The binder covers a patch of beta strands and neighbouring loops on a C-type lysozyme inhibitor domain-containing protein from Pseudoalteromonas. It is a nanobody, and both chains are numbered sequentially, with no antibody numbering scheme. All structures and binding changes here are computed predictions, not laboratory measurements.

Target: MRTQLLRAAIGVCMAGSAFAAQATIFTCSGVVTKVASHNGNFEVRYNSERFGAQMEPVIIYDTHTYLLGPVLKAIEAGQTSGTIYNLVIENRDGSDTRCYDGESENALIGISKKY

Starting nanobody: EVQLVESGGGLVQPGGSLRLSCAASGRTSSIYAMAWFRQAPGQEREFVAGIIISPLLILYADSVRGRFTNSRDNSKNTLYLQMNSLRAEDTAVYYCAAIVVPDNRPVQSRDDYDYWGQGTLVTVSS

Backbone model:
């Protein structure tokens, strides 16, 4: 279990409780390759510019389905010209603080073309 | 390179309001994100509020959500922090910061910011 130590911890009972982790928001760049439905959400796959590899998928949850159009455009741009996009990612459980960190349900909360 | 200059700090009573400004100059078209951090005496510099410029996303630390409003005027390259309902614990030097190279950089992490202003003091006191 990862806990973000930079947040002001609320003094709570230590037995069986975890501090509420502040969501970590970070940007990963890459070529978006695929979107597919999965368990009522959409999984977005991309090849990382930094790491030269396919990254763990990021999830469009039902509160962010407006991102489907932009993601479809990013996939098309990736196929035609290798266009690189910035993916803004939110992790709420504190397990991932950077693009290459471990496996968790990372949410896609924004996307824009990188120059 | 980017230069950041904060202004608007001052002395205010609890429950009062202040508006901070951060004027950006230099290669401002390269800025990906801007943020406010603050540092109280004896404390580490902490994230207050941030803006990712494109896509536009506005972010707040839990301690200020609902009281502070972070905004940016693109035509003036200026970041604003409207601080309402101020409390004694908001007393700090407030710093403006900017990210130019966005990849793999948490917006809340002070160690990942490329440029910093000199800070402006906010004192909330009776």
């Amino acid at each position: 279990m990862r806990t973000q130590l930079l947040r002001a911890a609320i003094g709570v009972c230590m037995a069986g409780s975890a501090f509420a982790a502040q969501a970590t928001i970070f940007t990963c760049s890459g070529v978006v390759t695929k979107v597919a439905s999965h368990n009522g959400n959409f999984e977005v796959r991309y090849n990382s510019e930094r790491f030269g590899a396919q990254m763990e998928p990021v999830i469009i949850y039902d509160t962010h389905t407006y991102l489907l159009g932009p993601v479809l455009k990013a996939i098309e741009a990736g196929q035609t010209s290798g266009t690189i996009y910035n993916l803004v990612i939110e992790n709420r459980d504190g397990s991932d603080t950077r693009c290459y960190d471990g496996e968790s349900e990372n949410a896609l909360i924004g996307i824009s073309k990188k120059y | 390179e980017v230069q950041l200059v904060e202004s608007g700090g001052g002395l205010v009573q609890p429950g009062g309001s202040l508006r901070l400004s951060c004027a950006a100059s230099g290669r401002t078209s390269s800025i990906y994100a801007m943020a406010w951090f603050r540092q109280a005496p004896g404390q580490e510099r902490e994230f207050v509020a941030g803006i990712i410029i494109s896509p536009l996303l506005i972010l707040y630390a839990d301690s200020v959500r609902g009281r502070f409003t972070n905004s940016r005027d693109n035509s003036k390259n200026t970041l604003y922090l409207q601080m309402n309902s101020l409390r004694a614990e908001d007393t700090a030097v407030y710093y403006c910061a900017a990210i130019v190279v966005p990849d793999n950089r948490p917006v809340q992490s002070r160690d990942d910011y490329d440029y910093w202003g000199q800070g402006t003091l906010v004192t909330v006191s009776s």

The nanobody's CDR3 loop runs along the target strand bearing Ile25 and Thr27 and reaches the target's Arg50 and Arg98. CDR1 also touches Thr27, while CDR2 covers a largely nonpolar patch around Val88 and Ile109. Every mutation is in the nanobody, and each mutant is compared with the parent sequence, the best design up to that point.

Q: Val100, in CDR3, makes no steady contact with the target. What does Val100→Thr do to predicted binding?

A: It weakens it sharply, and the model finds no reliable way to dock the mutant. Contacts do not explain this. Threonine has valine's shape but trades a methyl for a hydroxyl, so a nonpolar group may be needed to support the loop.

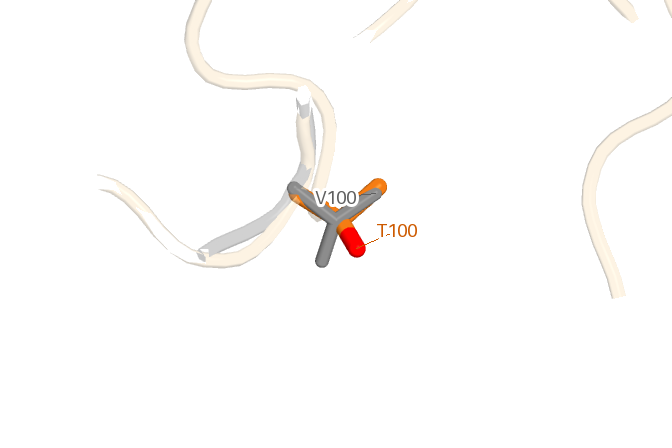
Val100→Thr laid onto the parent's pose, with the old side chain gray and the new one orange; target residues, blue in these close-ups, are too distant to appear. In every panel, a dashed line is a polar contact in that particular model; the text follows the consensus of the predictions, so the two can differ.

Q: Gln108, in CDR3, hydrogen-bonds to the backbone of the target's Ala23 and Ile25. Would swapping the parent sequence for Gln108→Lys improve our hit?

A: No, a large setback is predicted, with no trustworthy placement on the target. Glutamine's amide can both donate and accept hydrogen bonds, whereas lysine only donates and probably cannot match this stretch of backbone.

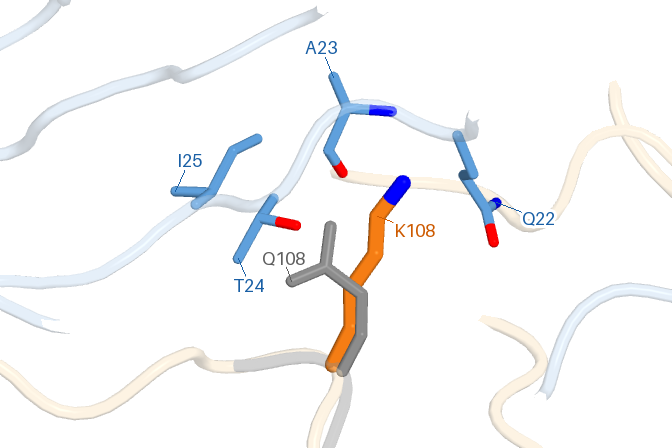
Gln108→Lys laid onto the parent's pose, beside the target's Gln22 to Ile25.

Q: Val107, in CDR3, pairs backbone to backbone with the target's Ile25. If we make Val107→Leu, do we lose affinity?

A: No, we are predicted to gain it. The backbone bond persists, and elsewhere the binder's Tyr32 picks up the target's Asn86 while its Asp103 stops packing against Arg50. Leucine adds no contact of its own, so it may work by subtly reseating the loop. Leu107 joins the parent sequence.

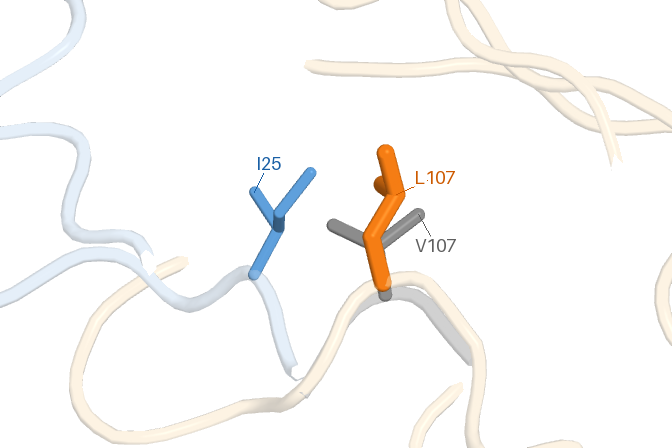
Val107→Leu next to the target's Ile25.

Q: Asn104, in CDR3, hydrogen-bonds with the target's Thr27, Arg98 and Cys99 and rests against Arg50. How does Asn104→Tyr fare against the parent sequence?

A: It fares worse in the prediction. Tyrosine lies against the target's Cys28, Arg50, Phe51 and Cys99 and bonds to Ser29, but the original hydrogen bonds vanish, as does the salt bridge from the binder's Asp112 to Arg98. The ring seems too bulky to sit where asparagine does.

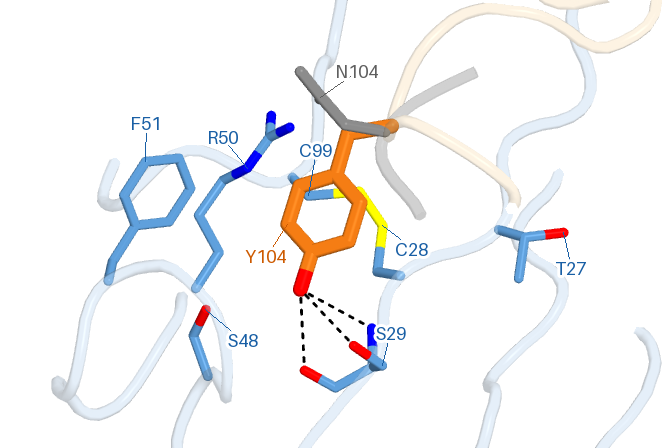
Asn104→Tyr among target residues including Thr27, Ser29, Arg50, Phe51 and Cys99.

Q: At that same site, with its bonds to Thr27, Arg98 and Cys99, does binding get worse or better with Asn104→Asp?

A: Worse, the model suggests. Aspartate keeps those bonds and forms a salt bridge with the target's Arg50, but the binder's Asp103 loses its own bridge to that arginine. The adjacent acids may compete for one partner, which would make a small, neutral amide the better fit.

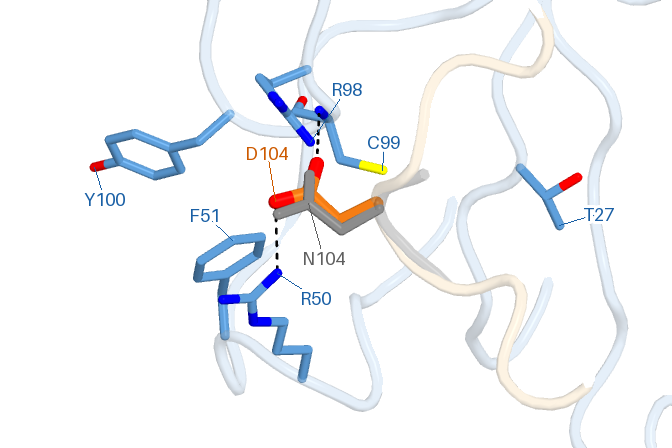
Asn104→Asp with the target's Thr27, Arg50, Arg98 and Cys99.

Q: Ser109, in CDR3, only grazes the target's Arg98. Will the target be bound less tightly after Ser109→Gly?

A: No, about equally tightly, by prediction. Glycine makes no lasting contact, which suggests that the serine contributes little. The parent sequence keeps Ser109.

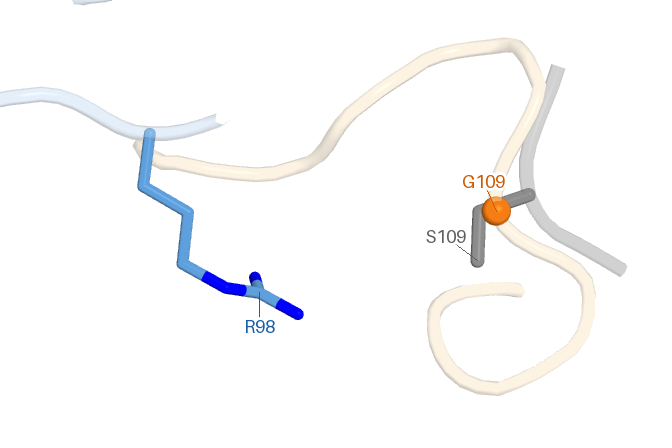
Ser109→Gly near the target's Arg98.

Q: Pro102, in CDR3, sits against the target's Thr27. What does Pro102→Ile do to binding?

A: It is predicted to weaken it greatly, and no convincing complex emerges. Proline's ring restrains the backbone and may set up the turn that presents the binder's Asp103 and Asn104, something isoleucine's nonpolar bulk cannot do.

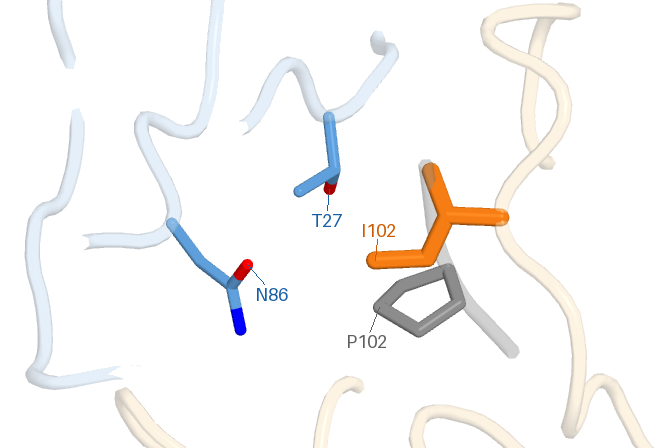
Pro102→Ile beside the target's Thr27 and Asn86.

Q: Asp111, in CDR3, has no regular partner on the target. Would moving to Asp111→Asn improve our hit?

A: No, it is computed to be a lateral change. Asparagine also stays clear of the target, so the charge here appears to matter little. The mutation is not carried forward.

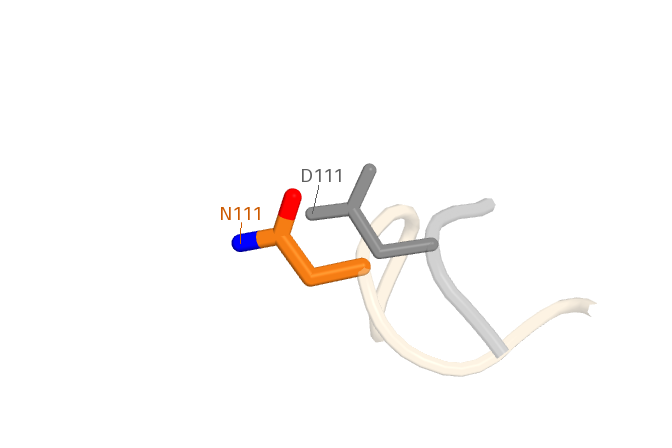
Asp111→Asn, with no target residue near enough to show.

Q: Pro106, in CDR3, leans on the target's Thr24 and Arg98. If we make Pro106→Arg, do we lose affinity?

A: No, the model predicts a gain. Arginine keeps both contacts, adds the target's Phe26 and forms a salt bridge with its Asp96. New backbone hydrogen bonds also link the binder's Arg105 to Thr27 and its framework Tyr60 to Gln22. Together these probably outweigh having a positive charge close to Arg98. The parent sequence now carries Leu107 and Arg106.

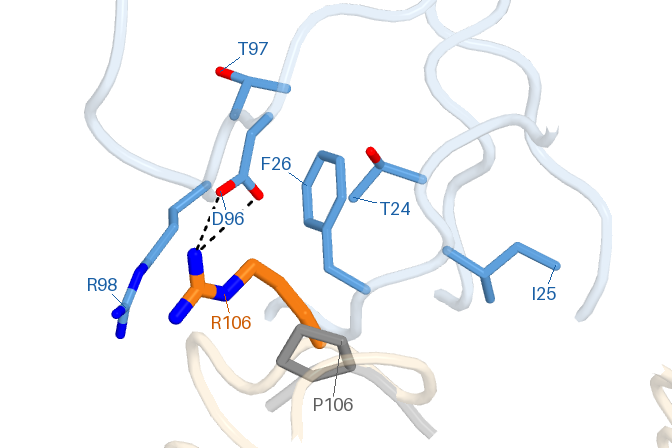
Pro106→Arg with the target's Thr24, Phe26, Asp96 and Arg98.

Q: Asp103, in CDR3, bonds to the backbone of the target's Ser29 and forms a salt bridge with Arg50. How does Asp103→Tyr compare with the parent sequence?

A: It is predicted to fare much worse. The ring settles against the target's Cys28, Arg50 and Cys99 but makes neither polar link, and the backbone bonds from the binder's Tyr60 and Arg105 disappear. Packing apparently cannot replace a compact negative charge beside Arg50.

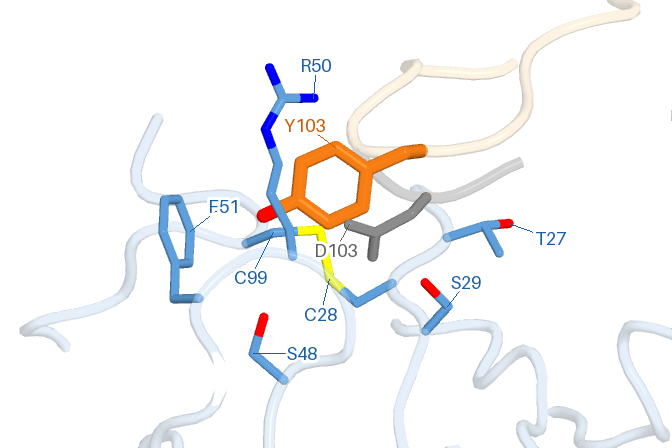
Asp103→Tyr near the target's Cys28, Ser29, Arg50 and Cys99.

Q: Tyr32, in CDR1, hydrogen-bonds to the target's Thr27 and lies against both it and Asn86. Does binding get worse or better with Tyr32→Gln?

A: Far worse, in the model, which cannot settle on a binding arrangement. Glutamine can form hydrogen bonds, but it lacks the broad, rigid ring that probably fills this space.

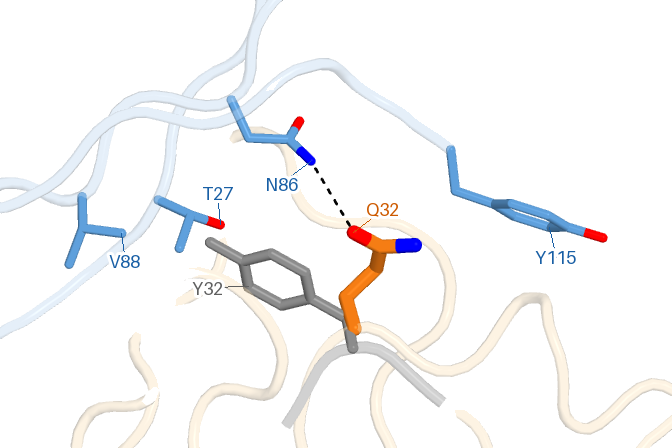
Tyr32→Gln with the target's Thr27, Asn86, Val88 and Tyr115.

Q: Arg106 now touches the target's Thr24, Phe26 and Arg98 and pairs with Asp96. Will the target be bound less tightly after Arg106→Glu?

A: Yes, much less tightly, according to the prediction. Glutamate retains only Thr24, and the binder's Tyr32 loses its hydrogen bond to Thr27. An acid might seem suited to nearby Arg98, but no bridge forms, and repulsion from Asp96 may be the stronger influence.

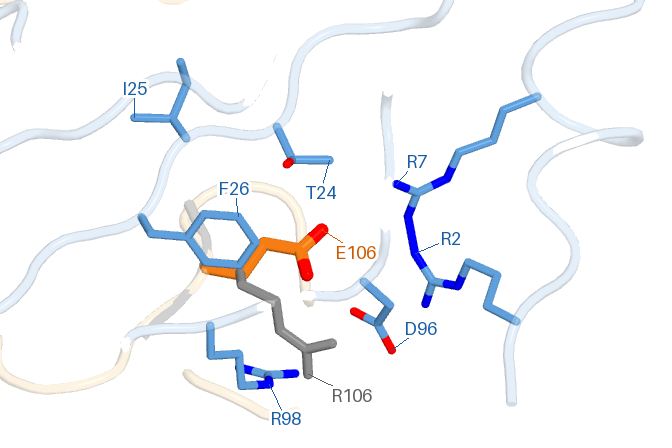
Arg106→Glu among target residues including Thr24, Phe26, Asp96 and Arg98.

Q: Leu57, in CDR2, nestles against the target's Val88 and Ile109. What does Leu57→Gln do to binding?

A: It severely weakens predicted binding, leaving the nanobody's position uncertain. A polar amide is probably a poor partner for these hydrocarbon side chains, which offer it no hydrogen bonds.

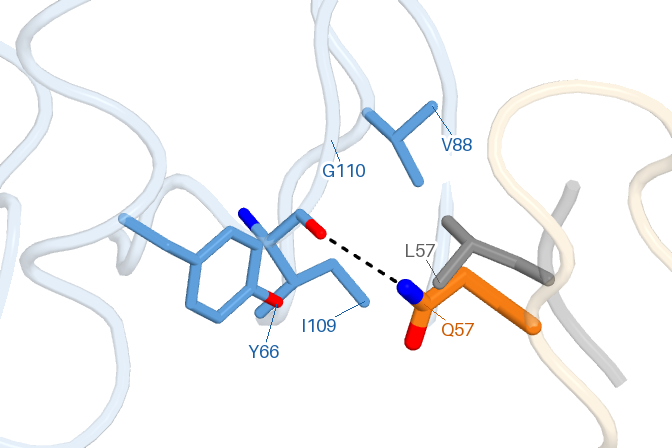
Leu57→Gln facing the target's Tyr66, Val88, Ile109 and Gly110.

Q: Back at Tyr32, which contacts the target's Thr27 and Asn86, would Tyr32→His improve our hit?

A: No, it is a modelled setback, though milder than with glutamine. Histidine preserves the hydrogen bond and packing at Thr27 but loses Asn86, and the binder's Tyr60 lets go of Gln22. A smaller ring seems to do only part of tyrosine's job.

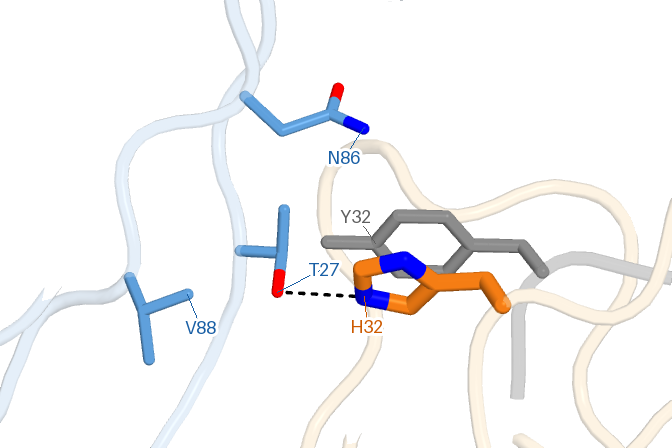
Tyr32→His beside the target's Thr27, Asn86 and Val88.

Q: Gln108 still bonds to the backbone of the target's Ala23 and Ile25. If we make Gln108→Ser, do we lose affinity?

A: Yes, predicted affinity falls. Serine holds no steady contact, the nanobody shifts, and its Asp103 loses the salt bridge to the target's Arg50. Serine is probably too short, so with the lysine result this suggests that both reach and an amide matter.

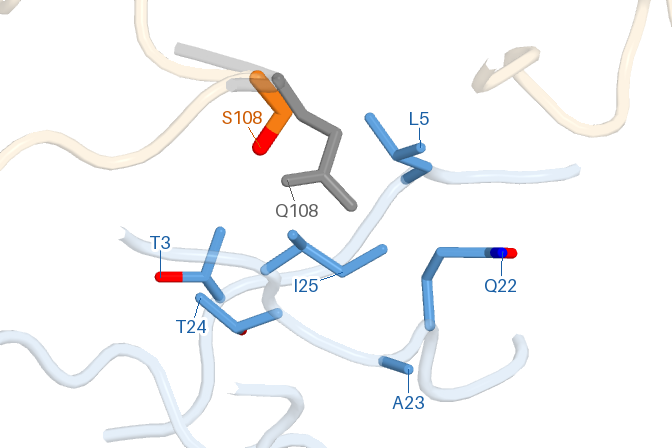
Gln108→Ser near target residues including Ala23, Thr24 and Ile25.

Q: Arg105, in CDR3, pairs through its backbone with the target's Thr27. How does Arg105→Tyr fare against the parent sequence?

A: It fares far worse in the model. Tyrosine keeps the backbone pairing and adds its own hydrogen bond and packing at Thr27, but the binder's Tyr32 loses hold of both Thr27 and Asn86. The new ring probably displaces the existing one, and Asp103 also ends up near the target's like-charged Glu49.

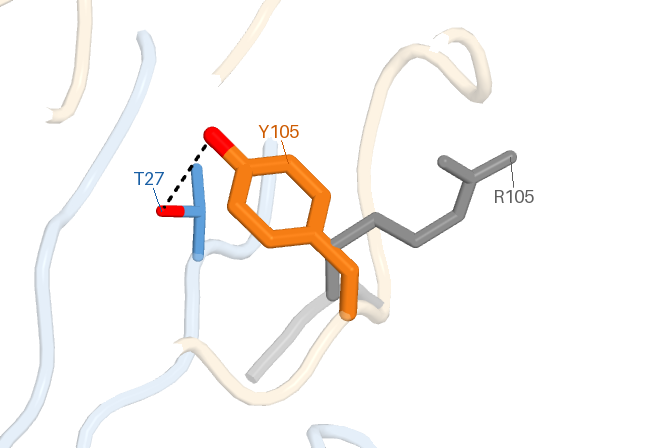
Arg105→Tyr against the target's Thr27.

The best design overall carries Pro106→Arg/Val107→Leu. It is predicted to bind far better than the starting nanobody, with a confidently modelled interface.

Final nanobody: EVQLVESGGGLVQPGGSLRLSCAASGRTSSIYAMAWFRQAPGQEREFVAGIIISPLLILYADSVRGRFTNSRDNSKNTLYLQMNSLRAEDTAVYYCAAIVVPDNRRLQSRDDYDYWGQGTLVTVSS

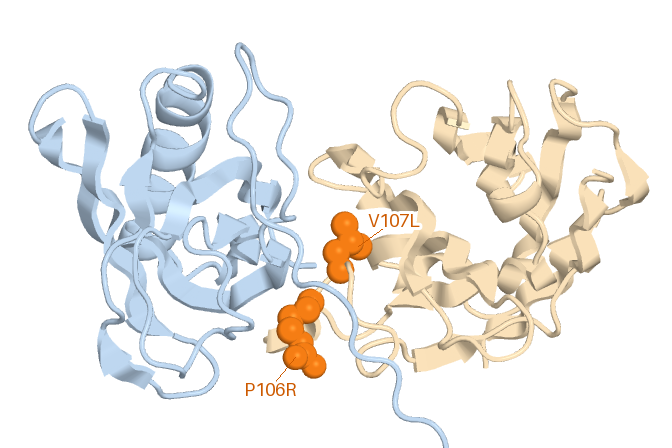
The final complex, with the target pale blue, the binder pale orange and the side chains of Arg106 and Leu107 as orange spheres.

The predictions favor a binder whose CDR3 pairs backbone to backbone with the target's Ile25 and Thr27, with leucine preferred to valine at binder position 107. Around that pairing, they favor an acid at 103 for the target's Arg50, a small neutral amide at 104, a long positive side chain at 106 for Asp96, and glutamine at 108 for the backbone of Ala23 and Ile25. Outside CDR3, they favor tyrosine at 32 against Thr27 and Asn86, and a nonpolar residue at 57 against Val88 and Ile109. The binder's Val100 and Pro102 are worth keeping, perhaps for loop shape, while positions 109 and 111 tolerate the modest changes tried.

They argue against tyrosine at 103, 104 or 105, acids at 104 or 106, and polar replacements at 57 or 100. On this surface, a new contact appears to help only when it leaves the main existing ones in place.